# Fitting a nanobody to a helical surface of AF_0307

The surface covered in this study lay on AF_0307, an uncharacterized protein from *Archaeoglobus fulgidus*. It was formed by helices and neighboring loops, with hydrophobic side chains set among charged and polar ones. All structures and outcomes described here were computed, and none was tested in the laboratory.

Target sequence: GSAVDYILEKNFGDRFVKKEFKLWPYYENIKEVIKWIENESDAVAFSSHTARLFDSTLLERRGIKIIPIIFVRHPIIRIHSAYHYERKQVDIFRPGPVIARNTDFKGYVEIRLAIPRQEFNVSNFHVFRLADMLHGEKNMKPLEKALIALKRLPFIGLVEEFEKSMTKLEETVREYFPEFKASVIRTNVQFSPDMPLEERLKIIKNEVGKDFYKKLMEINEEDMVLWEKVVDMYKEGF

Starting nanobody (VHH): QWQLVESGGGLVQAGGSLRLSCTASGFTFSSYAMGWYRQTAGNEREWVAFITSGGSTTYADSVKGRFTISRDNAKNTVYLQMNSLKPEDTAVYYCAKLSYRYGSKTWYDYWGQGTPVTVSS

Predicted starting complex, target first:
Amino acid sequence: GSAVDYILEKNFGDRFVKKEFKLWPYYENIKEVIKWIENESDAVAFSSHTARLFDSTLLERRGIKIIPIIFVRHPIIRIHSAYHYERKQVDIFRPGPVIARNTDFKGYVEIRLAIPRQEFNVSNFHVFRLADMLHGEKNMKPLEKALIALKRLPFIGLVEEFEKSMTKLEETVREYFPEFKASVIRTNVQFSPDMPLEERLKIIKNEVGKDFYKKLMEINEEDMVLWEKVVDMYKEGF
Amino acid sequence: QWQLVESGGGLVQAGGSLRLSCTASGFTFSSYAMGWYRQTAGNEREWVAFITSGGSTTYADSVKGRFTISRDNAKNTVYLQMNSLKPEDTAVYYCAKLSYRYGSKTWYDYWGQGTPVTVSS
Repeated sequence: GSAVDYILEKNFGDRFVKKEFKLWPYYENIKEVIKWIENESDAVAFSSHTARLFDSTLLERRGIKIIPIIFVRHPIIRIHSAYHYERKQVDIFRPGPVIARNTDFKGYVEIRLAIPRQEFNVSNFHVFRLADMLHGEKNMKPLEKALIALKRLPFIGLVEEFEKSMTKLEETVREYFPEFKASVIRTNVQFSPDMPLEERLKIIKNEVGKDFYKKLMEINEEDMVLWEKVVDMYKEGF
Repeated sequence: QWQLVESGGGLVQAGGSLRLSCTASGFTFSSYAMGWYRQTAGNEREWVAFITSGGSTTYADSVKGRFTISRDNAKNTVYLQMNSLKPEDTAVYYCAKLSYRYGSKTWYDYWGQGTPVTVSS
């Protein structure tokens, strides 16, 4: 998110770069991402909303170590926040902002589910993105791929435990960049602390109604499993 | 069980108009988002327009400003008004009901038999 981009920019300055890619097809996406990483020879930090995850051995054979910085968030909260973020965008070409500006939250979910290759925005988003690490494993279920990816990642963040996540990020990155600092707690000081998770979920449930909320939870069952695993990891002090 | 019956297709000259209708039965129509898709020979079905259960609409870029989707919940019917038709609009048009089933590639499985539209130059 933007807080992570801020941290990377502060630490790396002109050696921090951003780029976006076409999401489909998968192998063209990763081809372009790998080219970007290789061509930006002076850069050490890379940010993209549309770069898809791949097996890090693809670059390690070329002498490039990759530390993916990935966060998970309660899936219902993530979708609701994405809706409100996209409503604020003035983009007329990308379907997300157009849909969000022209619907309520329930309608946003309904339409994203109906458009090919957009359902992942509102259904098991984190599983979809993590499963890309094992994209070639065609006989493996998406959740299984995501859980394996979770075990292989050098870092996973939890938005609900942002301060602890920043501490973990510092530990991970300082192996390679000893002066790295992720201590920008409250970088958005005008932003009020979020209300407790359960209260936010209740508000969303009231907004969309019980029947639709149940459906929303059902289409995000795998993300709930993944999120709970990460919550448990943070409770155990991993 | 669920039925969607499309009608209103036909042959029309470029620049002309057609109004497609889709009558639904076997489910609570007002509770579901509805949509129109189209398919040309040898290609996958492509999204054309959607209308939410609450009446909000969205369109594919290729039809914006020319096509209008609407619904009449009392008649269990969704419409597609197609104006300023072009030869590239030639396709079989399908009405669809949004499915919420997880793990299925079938949220497009609830559509009718289609109504062909031919736009001659």

Residues are numbered sequentially along each chain, without an antibody numbering scheme. Each step was compared with the reference, meaning the best design up to that point. The first reference was the starting nanobody, which the model could not place reliably on the target.

## Step 1: T58Y

The CDR2 mutation T58Y left the predicted affinity as poor as before. Neither version had a dependable pose, so the larger side chain could not be judged by its contacts. The starting design remained the reference.

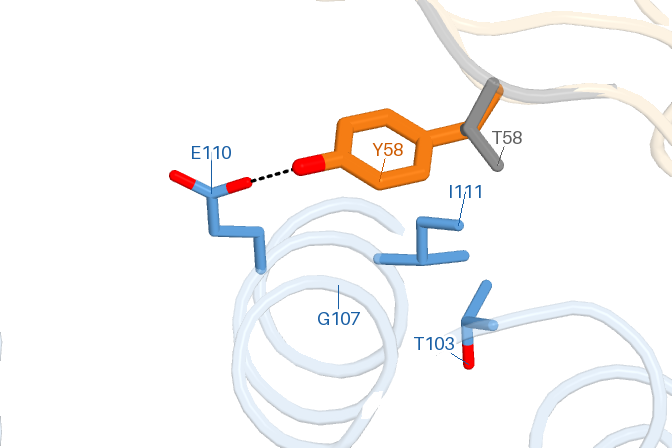
T58Y, with the old binder laid onto the new pose, the old side chain in gray, the new in orange, and target Thr103, Gly107, Glu110 and Ile111 in blue. Here and below, any dashes link polar atoms that lie close in one sampled model; the text goes by what most predictions agree on, which may be fewer bonds.

## Step 2: W107Y+Y108W

With W107Y+Y108W, the nanobody was no more likely to bind, by the model. Exchanging these adjacent CDR3 aromatics left its placement uncertain, and the pair was dropped.

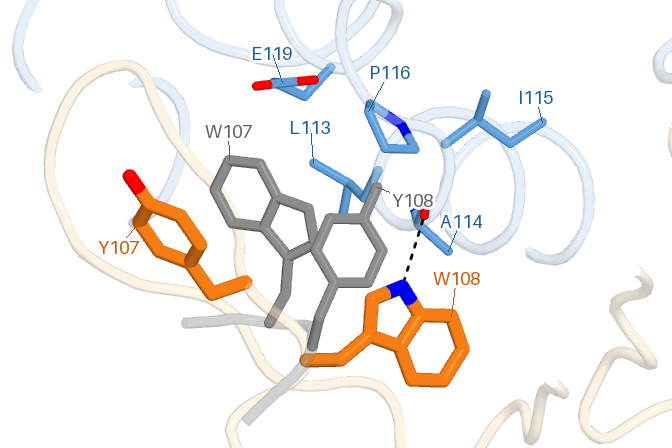
W107Y+Y108W beside target Leu113, Ala114, Ile115, Pro116 and Glu119.

## Step 3: T52S+T58Y

T52S+T58Y made no difference to the weak modelled interaction. Shrinking one CDR2 side chain while enlarging another still gave no settled pose, and the reference stood.

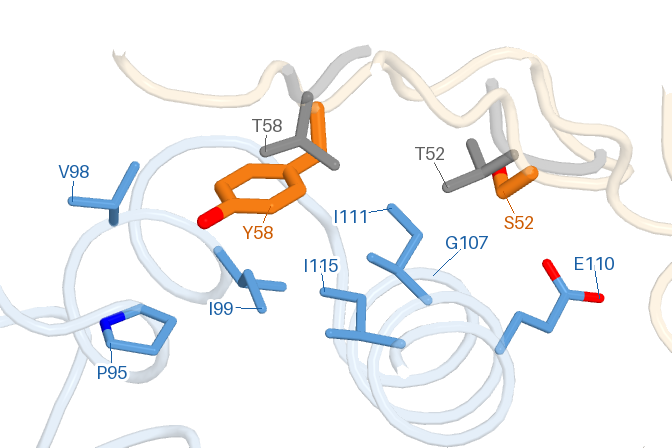
T52S+T58Y with target residues including Val98, Ile99, Glu110 and Ile111.

## Step 4: W2V+F50V

After W2V+F50V, predicted affinity rose sharply. The nanobody now took up a definite position, with its Val50, in CDR2, against target Ile111 and Ala114. Its framework residue Val2 made no lasting contact with the target.

A plausible inference was that compact valine fitted this hydrophobic spot, whereas a phenyl ring had held the surfaces apart. Neither mutation was tested alone, however. Both entered the new reference.

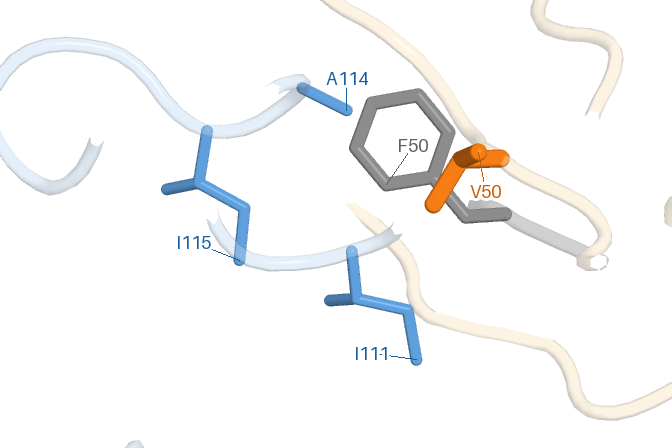
F50V beside target Ile111, Ala114 and Ile115.

## Step 5: T58Y+T106Y

T58Y+T106Y was predicted to destabilize the complex. Binder Thr58 had touched only target Ile111, while Tyr58 also reached Val98, Ile99 and Ile115. Binder position 106 made no consistent contact in either form.

The pose also moved. The binder gained hydrogen bonds from Tyr32 to target Lys215 and from Ser56 to target Thr103, and its Leu98 met target Ala114. But its Ser56 lost a hydrogen bond to the target's Asn102 backbone, and its Trp107 left target Glu119 and Ile219. These losses may have outweighed the gains, and the pair was not kept.

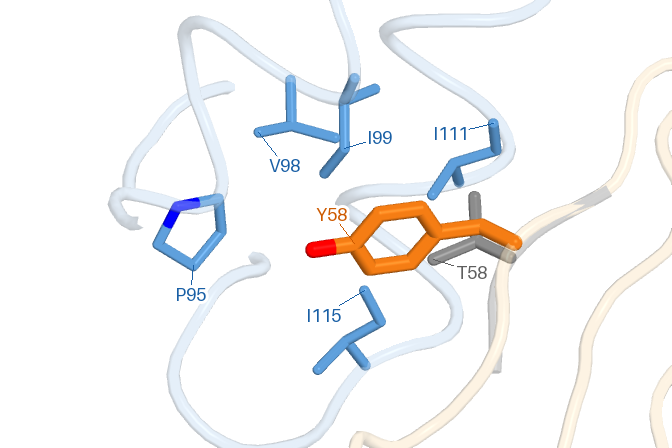
T58Y among target Pro95, Val98, Ile99, Ile111 and Ile115.

## Step 6: S31D+T52S+R101T

With S31D+T52S+R101T, the modelled interaction got slightly stronger. In CDR1, Ser31 had grazed target Lys106, and Asp31 grazed both Lys106 and Glu110. Binder Thr52 had rested against target Gly107, Glu110 and Ile111, of which Ser52 kept only Ile111. Binder position 101 had no regular partner before or after.

These contacts did not explain the gain, although a more negative binder might have suited the nearby target lysines. All three mutations were carried forward.

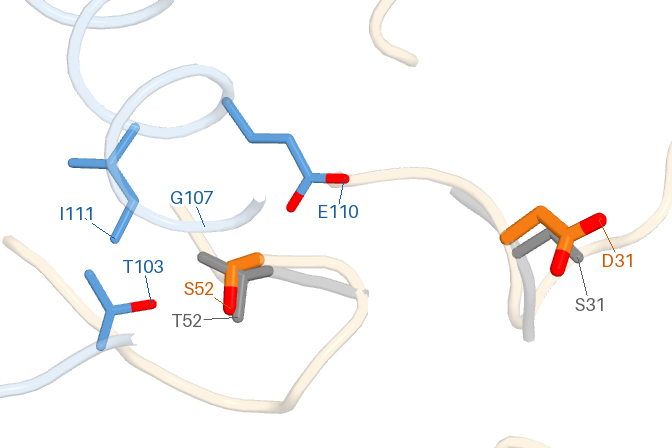
S31D+T52S with target Thr103, Gly107, Glu110 and Ile111.

## Step 7: W107Y

W107Y alone caused predicted affinity to fall steeply. Binder Trp107 had lain against target Leu113, Glu119 and Ile219, and tyrosine held none of them. Binder Trp47 also lost target Ala114, while binder Ser56 and Tyr108 lost their hydrogen bonds to the target backbone. New contacts, from binder Leu98 to target Ala114 and from binder Tyr100 to target Glu110, did not compensate.

The tyrosine hydroxyl may have been hard to accommodate at this partly hydrophobic site. The reference kept Trp107.

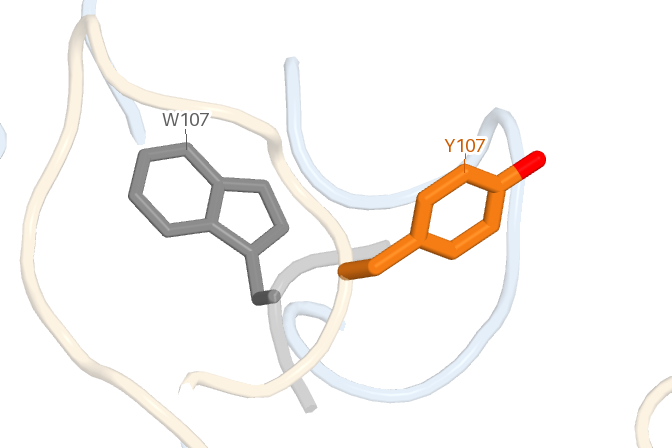
W107Y, with the old binder laid onto the new pose and no target residue near enough to be drawn.

## Step 8: S56H+Y100E+Y108W

S56H+Y100E+Y108W made the nanobody far less likely to bind, by the model, and its position became uncertain. All three original residues had been engaged. Binder Ser56 had hydrogen-bonded to target Thr103 and the Asn102 backbone. Binder Tyr100 had covered target Leu113, Phe212, Lys215 and Ile219. Binder Tyr108 had hydrogen-bonded to the target's Glu110 backbone while touching Leu113 and Ala114.

Glutamate probably suited a largely nonpolar patch badly, and the two bulkier replacements may have disrupted hydrogen bonds. Their separate effects were unknown, and all three were discarded.

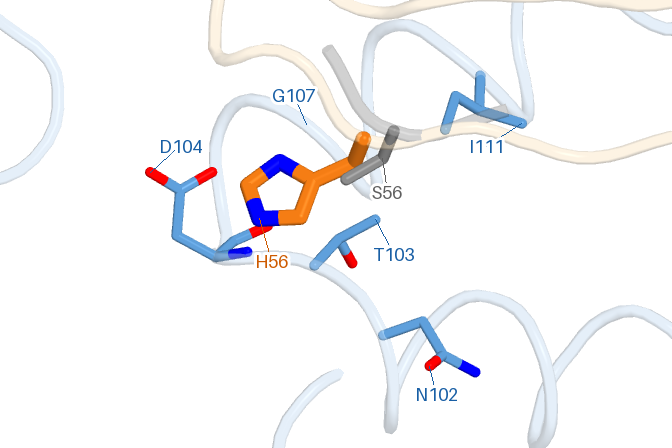
S56H near target Asn102, Thr103, Asp104, Gly107 and Ile111.

## Step 9: V2W+T58Y+Y102R

Under V2W+T58Y+Y102R, predicted affinity stayed about level. Binder Tyr58 added target Pro95, Val98, Ile99 and Ile115 to threonine's contact with Ile111, without a net benefit to the design. Binder Arg102 only brushed target Glu119, as tyrosine had, and binder position 2 remained unengaged.

The reference was unchanged. Still, the pose survived the return of Trp2, which suggested that F50V had mattered more in step 4.

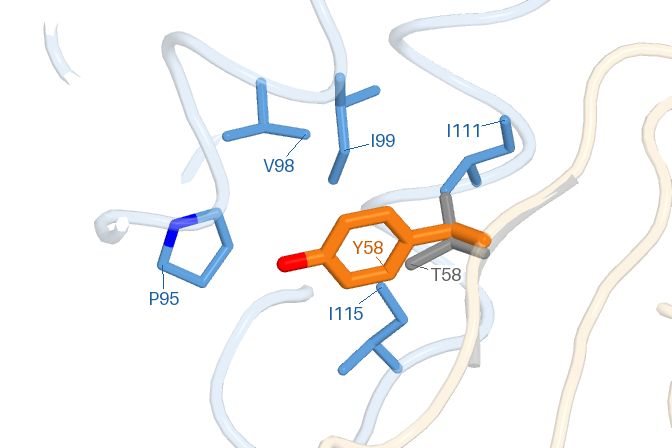
T58Y with target Pro95, Val98, Ile99, Ile111 and Ile115.

## Step 10: V2W+T58Y+Y102R+T106Y

V2W+T58Y+Y102R+T106Y was predicted to stabilize the complex slightly, and this design became the reference. Binder Tyr58 again extended beyond target Ile111 to Pro95, Val98, Ile99 and Ile115, a nonpolar patch suited to a broad ring. Binder Trp2, Arg102 and Tyr106 made no persistent target contacts.

Only T106Y distinguished this design from step 9, so it appeared to tip the balance, though no contact showed how. T58Y+T106Y had been unfavorable in step 5, so the pair's effect evidently depended on the surrounding sequence.

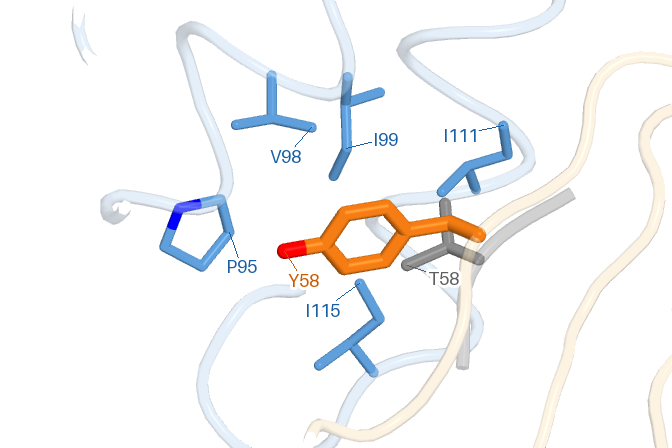
T58Y beside target Pro95, Val98, Ile99, Ile111 and Ile115.

## Step 11: L98F+Y106T

L98F+Y106T left the modelled interaction about as strong as before. Binder Phe98 kept leucine's contacts with target Glu110 and Leu113 and added Phe212 and Lys215. The backbones of binder Ser99 and Thr101 formed hydrogen bonds to target Lys215, and binder Tyr100 reached target Asp211. Binder Thr106, like tyrosine, had no steady partner.

The added contacts either contributed little or were offset by the loss of Tyr106. Neither mutation was adopted.

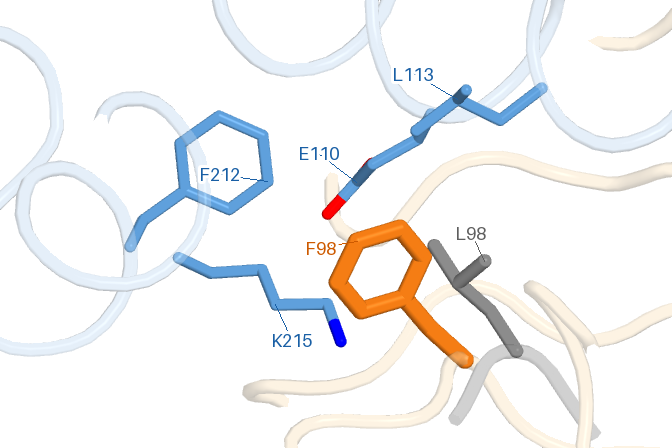
L98F among target Glu110, Leu113, Phe212 and Lys215.

## Step 12: L98Q+Y108R

With L98Q+Y108R, predicted affinity fell. Binder Gln98 merely skimmed target Glu110, Leu113 and Ala114, where leucine had packed against the first two. Binder Arg108 hydrogen-bonded to the backbone of target Ala114 instead of Glu110 and gave up Leu113. Binder Trp107 also lost target Leu113 and Glu119.

A new salt bridge from binder Arg102 to target Glu221, and contact between binder Ser52 and target Glu110, did not make up the difference. The polar replacements probably uncovered too much of target Leu113, and both were rejected.

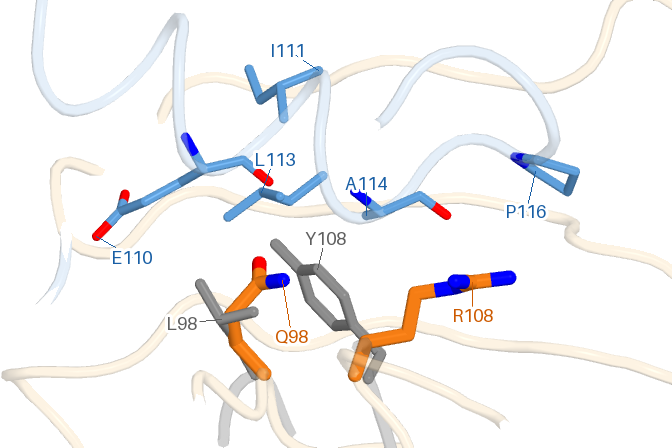
L98Q+Y108R with target Glu110, Ile111, Leu113, Ala114 and Pro116.

## Step 13: W107F

W107F left the nanobody about as likely to bind, by the model. Binder Phe107 retained tryptophan's contacts with target Leu113, Glu119 and Ile219 and added Ser123. Binder Arg102 gained a salt bridge to target Glu119, and binder Tyr106 met target Pro116.

The reference did not change, but the comparison with step 7 was instructive. A smaller ring sufficed here, so tyrosine's difficulty more likely came from its hydroxyl than from its size.

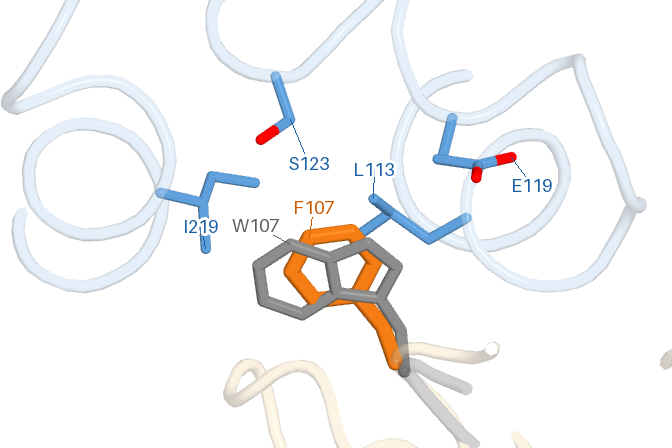
W107F among target Leu113, Glu119, Ser123 and Ile219.

## Step 14: L98V+Y106T

L98V+Y106T had little effect on the predicted stability of the complex. Binder Val98 kept target Leu113 and traded Glu110 for Ala114, which binder Tyr108 released. Binder position 106 stayed unengaged. Binder Arg102 formed a salt bridge with target Glu221, while binder Asp31 approached the like charge of target Asp211.

These changes may have roughly cancelled, and the reference stood. With steps 11 and 12, the result suggested that hydrophobicity mattered more than size at binder position 98.

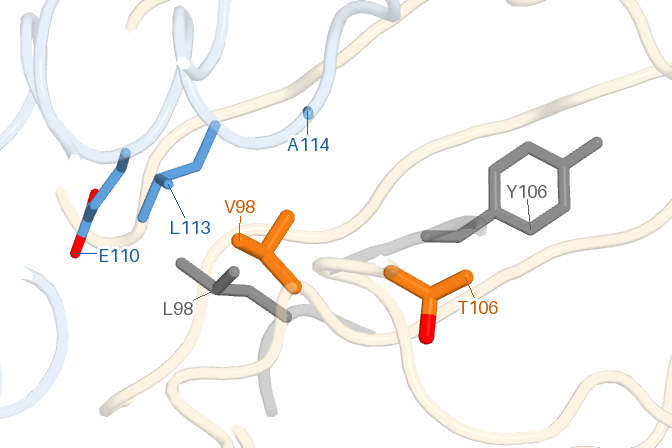
L98V+Y106T with target Glu110, Leu113 and Ala114.

## The resulting design

The best design came from step 10 and had a far higher predicted affinity than the start, with a confidently modelled interface. It carried S31D+F50V+T52S+T58Y+R101T+Y102R+T106Y, position 2 having returned to tryptophan.

Final sequence: QWQLVESGGGLVQAGGSLRLSCTASGFTFSDYAMGWYRQTAGNEREWVAVISSGGSTYYADSVKGRFTISRDNAKNTVYLQMNSLKPEDTAVYYCAKLSYTRGSKYWYDYWGQGTPVTVSS

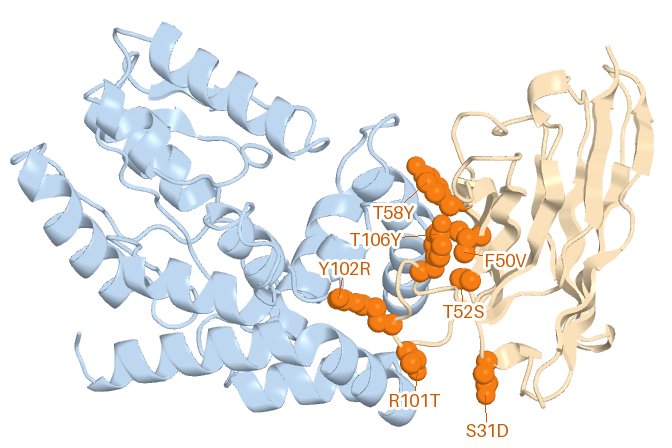
The whole final complex, with the target in pale blue, the binder in pale orange and the side chains that differ from the start as orange spheres.

## What the target wanted from a binder

The predictions favored hydrophobic cover over target Ile111, Leu113 and Ala114. In the binder's CDR2, this meant a compact residue such as valine at position 50. Binder Tyr58 extended the cover, but accompanied a gain in only one combination. In CDR3, the favored pattern was a nonpolar residue at 98, tyrosines at 100 and 108, and tryptophan or phenylalanine at 107, all touching target Leu113.

Hydrogen bonds framed this packing. Binder Tyr37, Ser56 and Tyr108 reached the target backbone at Ala114, Asn102 and Glu110, respectively, and binder Ser53 also bonded to target Glu110. Tyr37 and Ser53 were never varied.

The predictions argued most directly against tyrosine at binder position 107. On evidence from combined mutations only, they also disfavored Phe50, His56, Gln98, Glu100, and arginine or tryptophan at 108 in the binder. Overall, they favored preserving the central packing and backbone hydrogen bonds over adding contacts or salt bridges at the edge.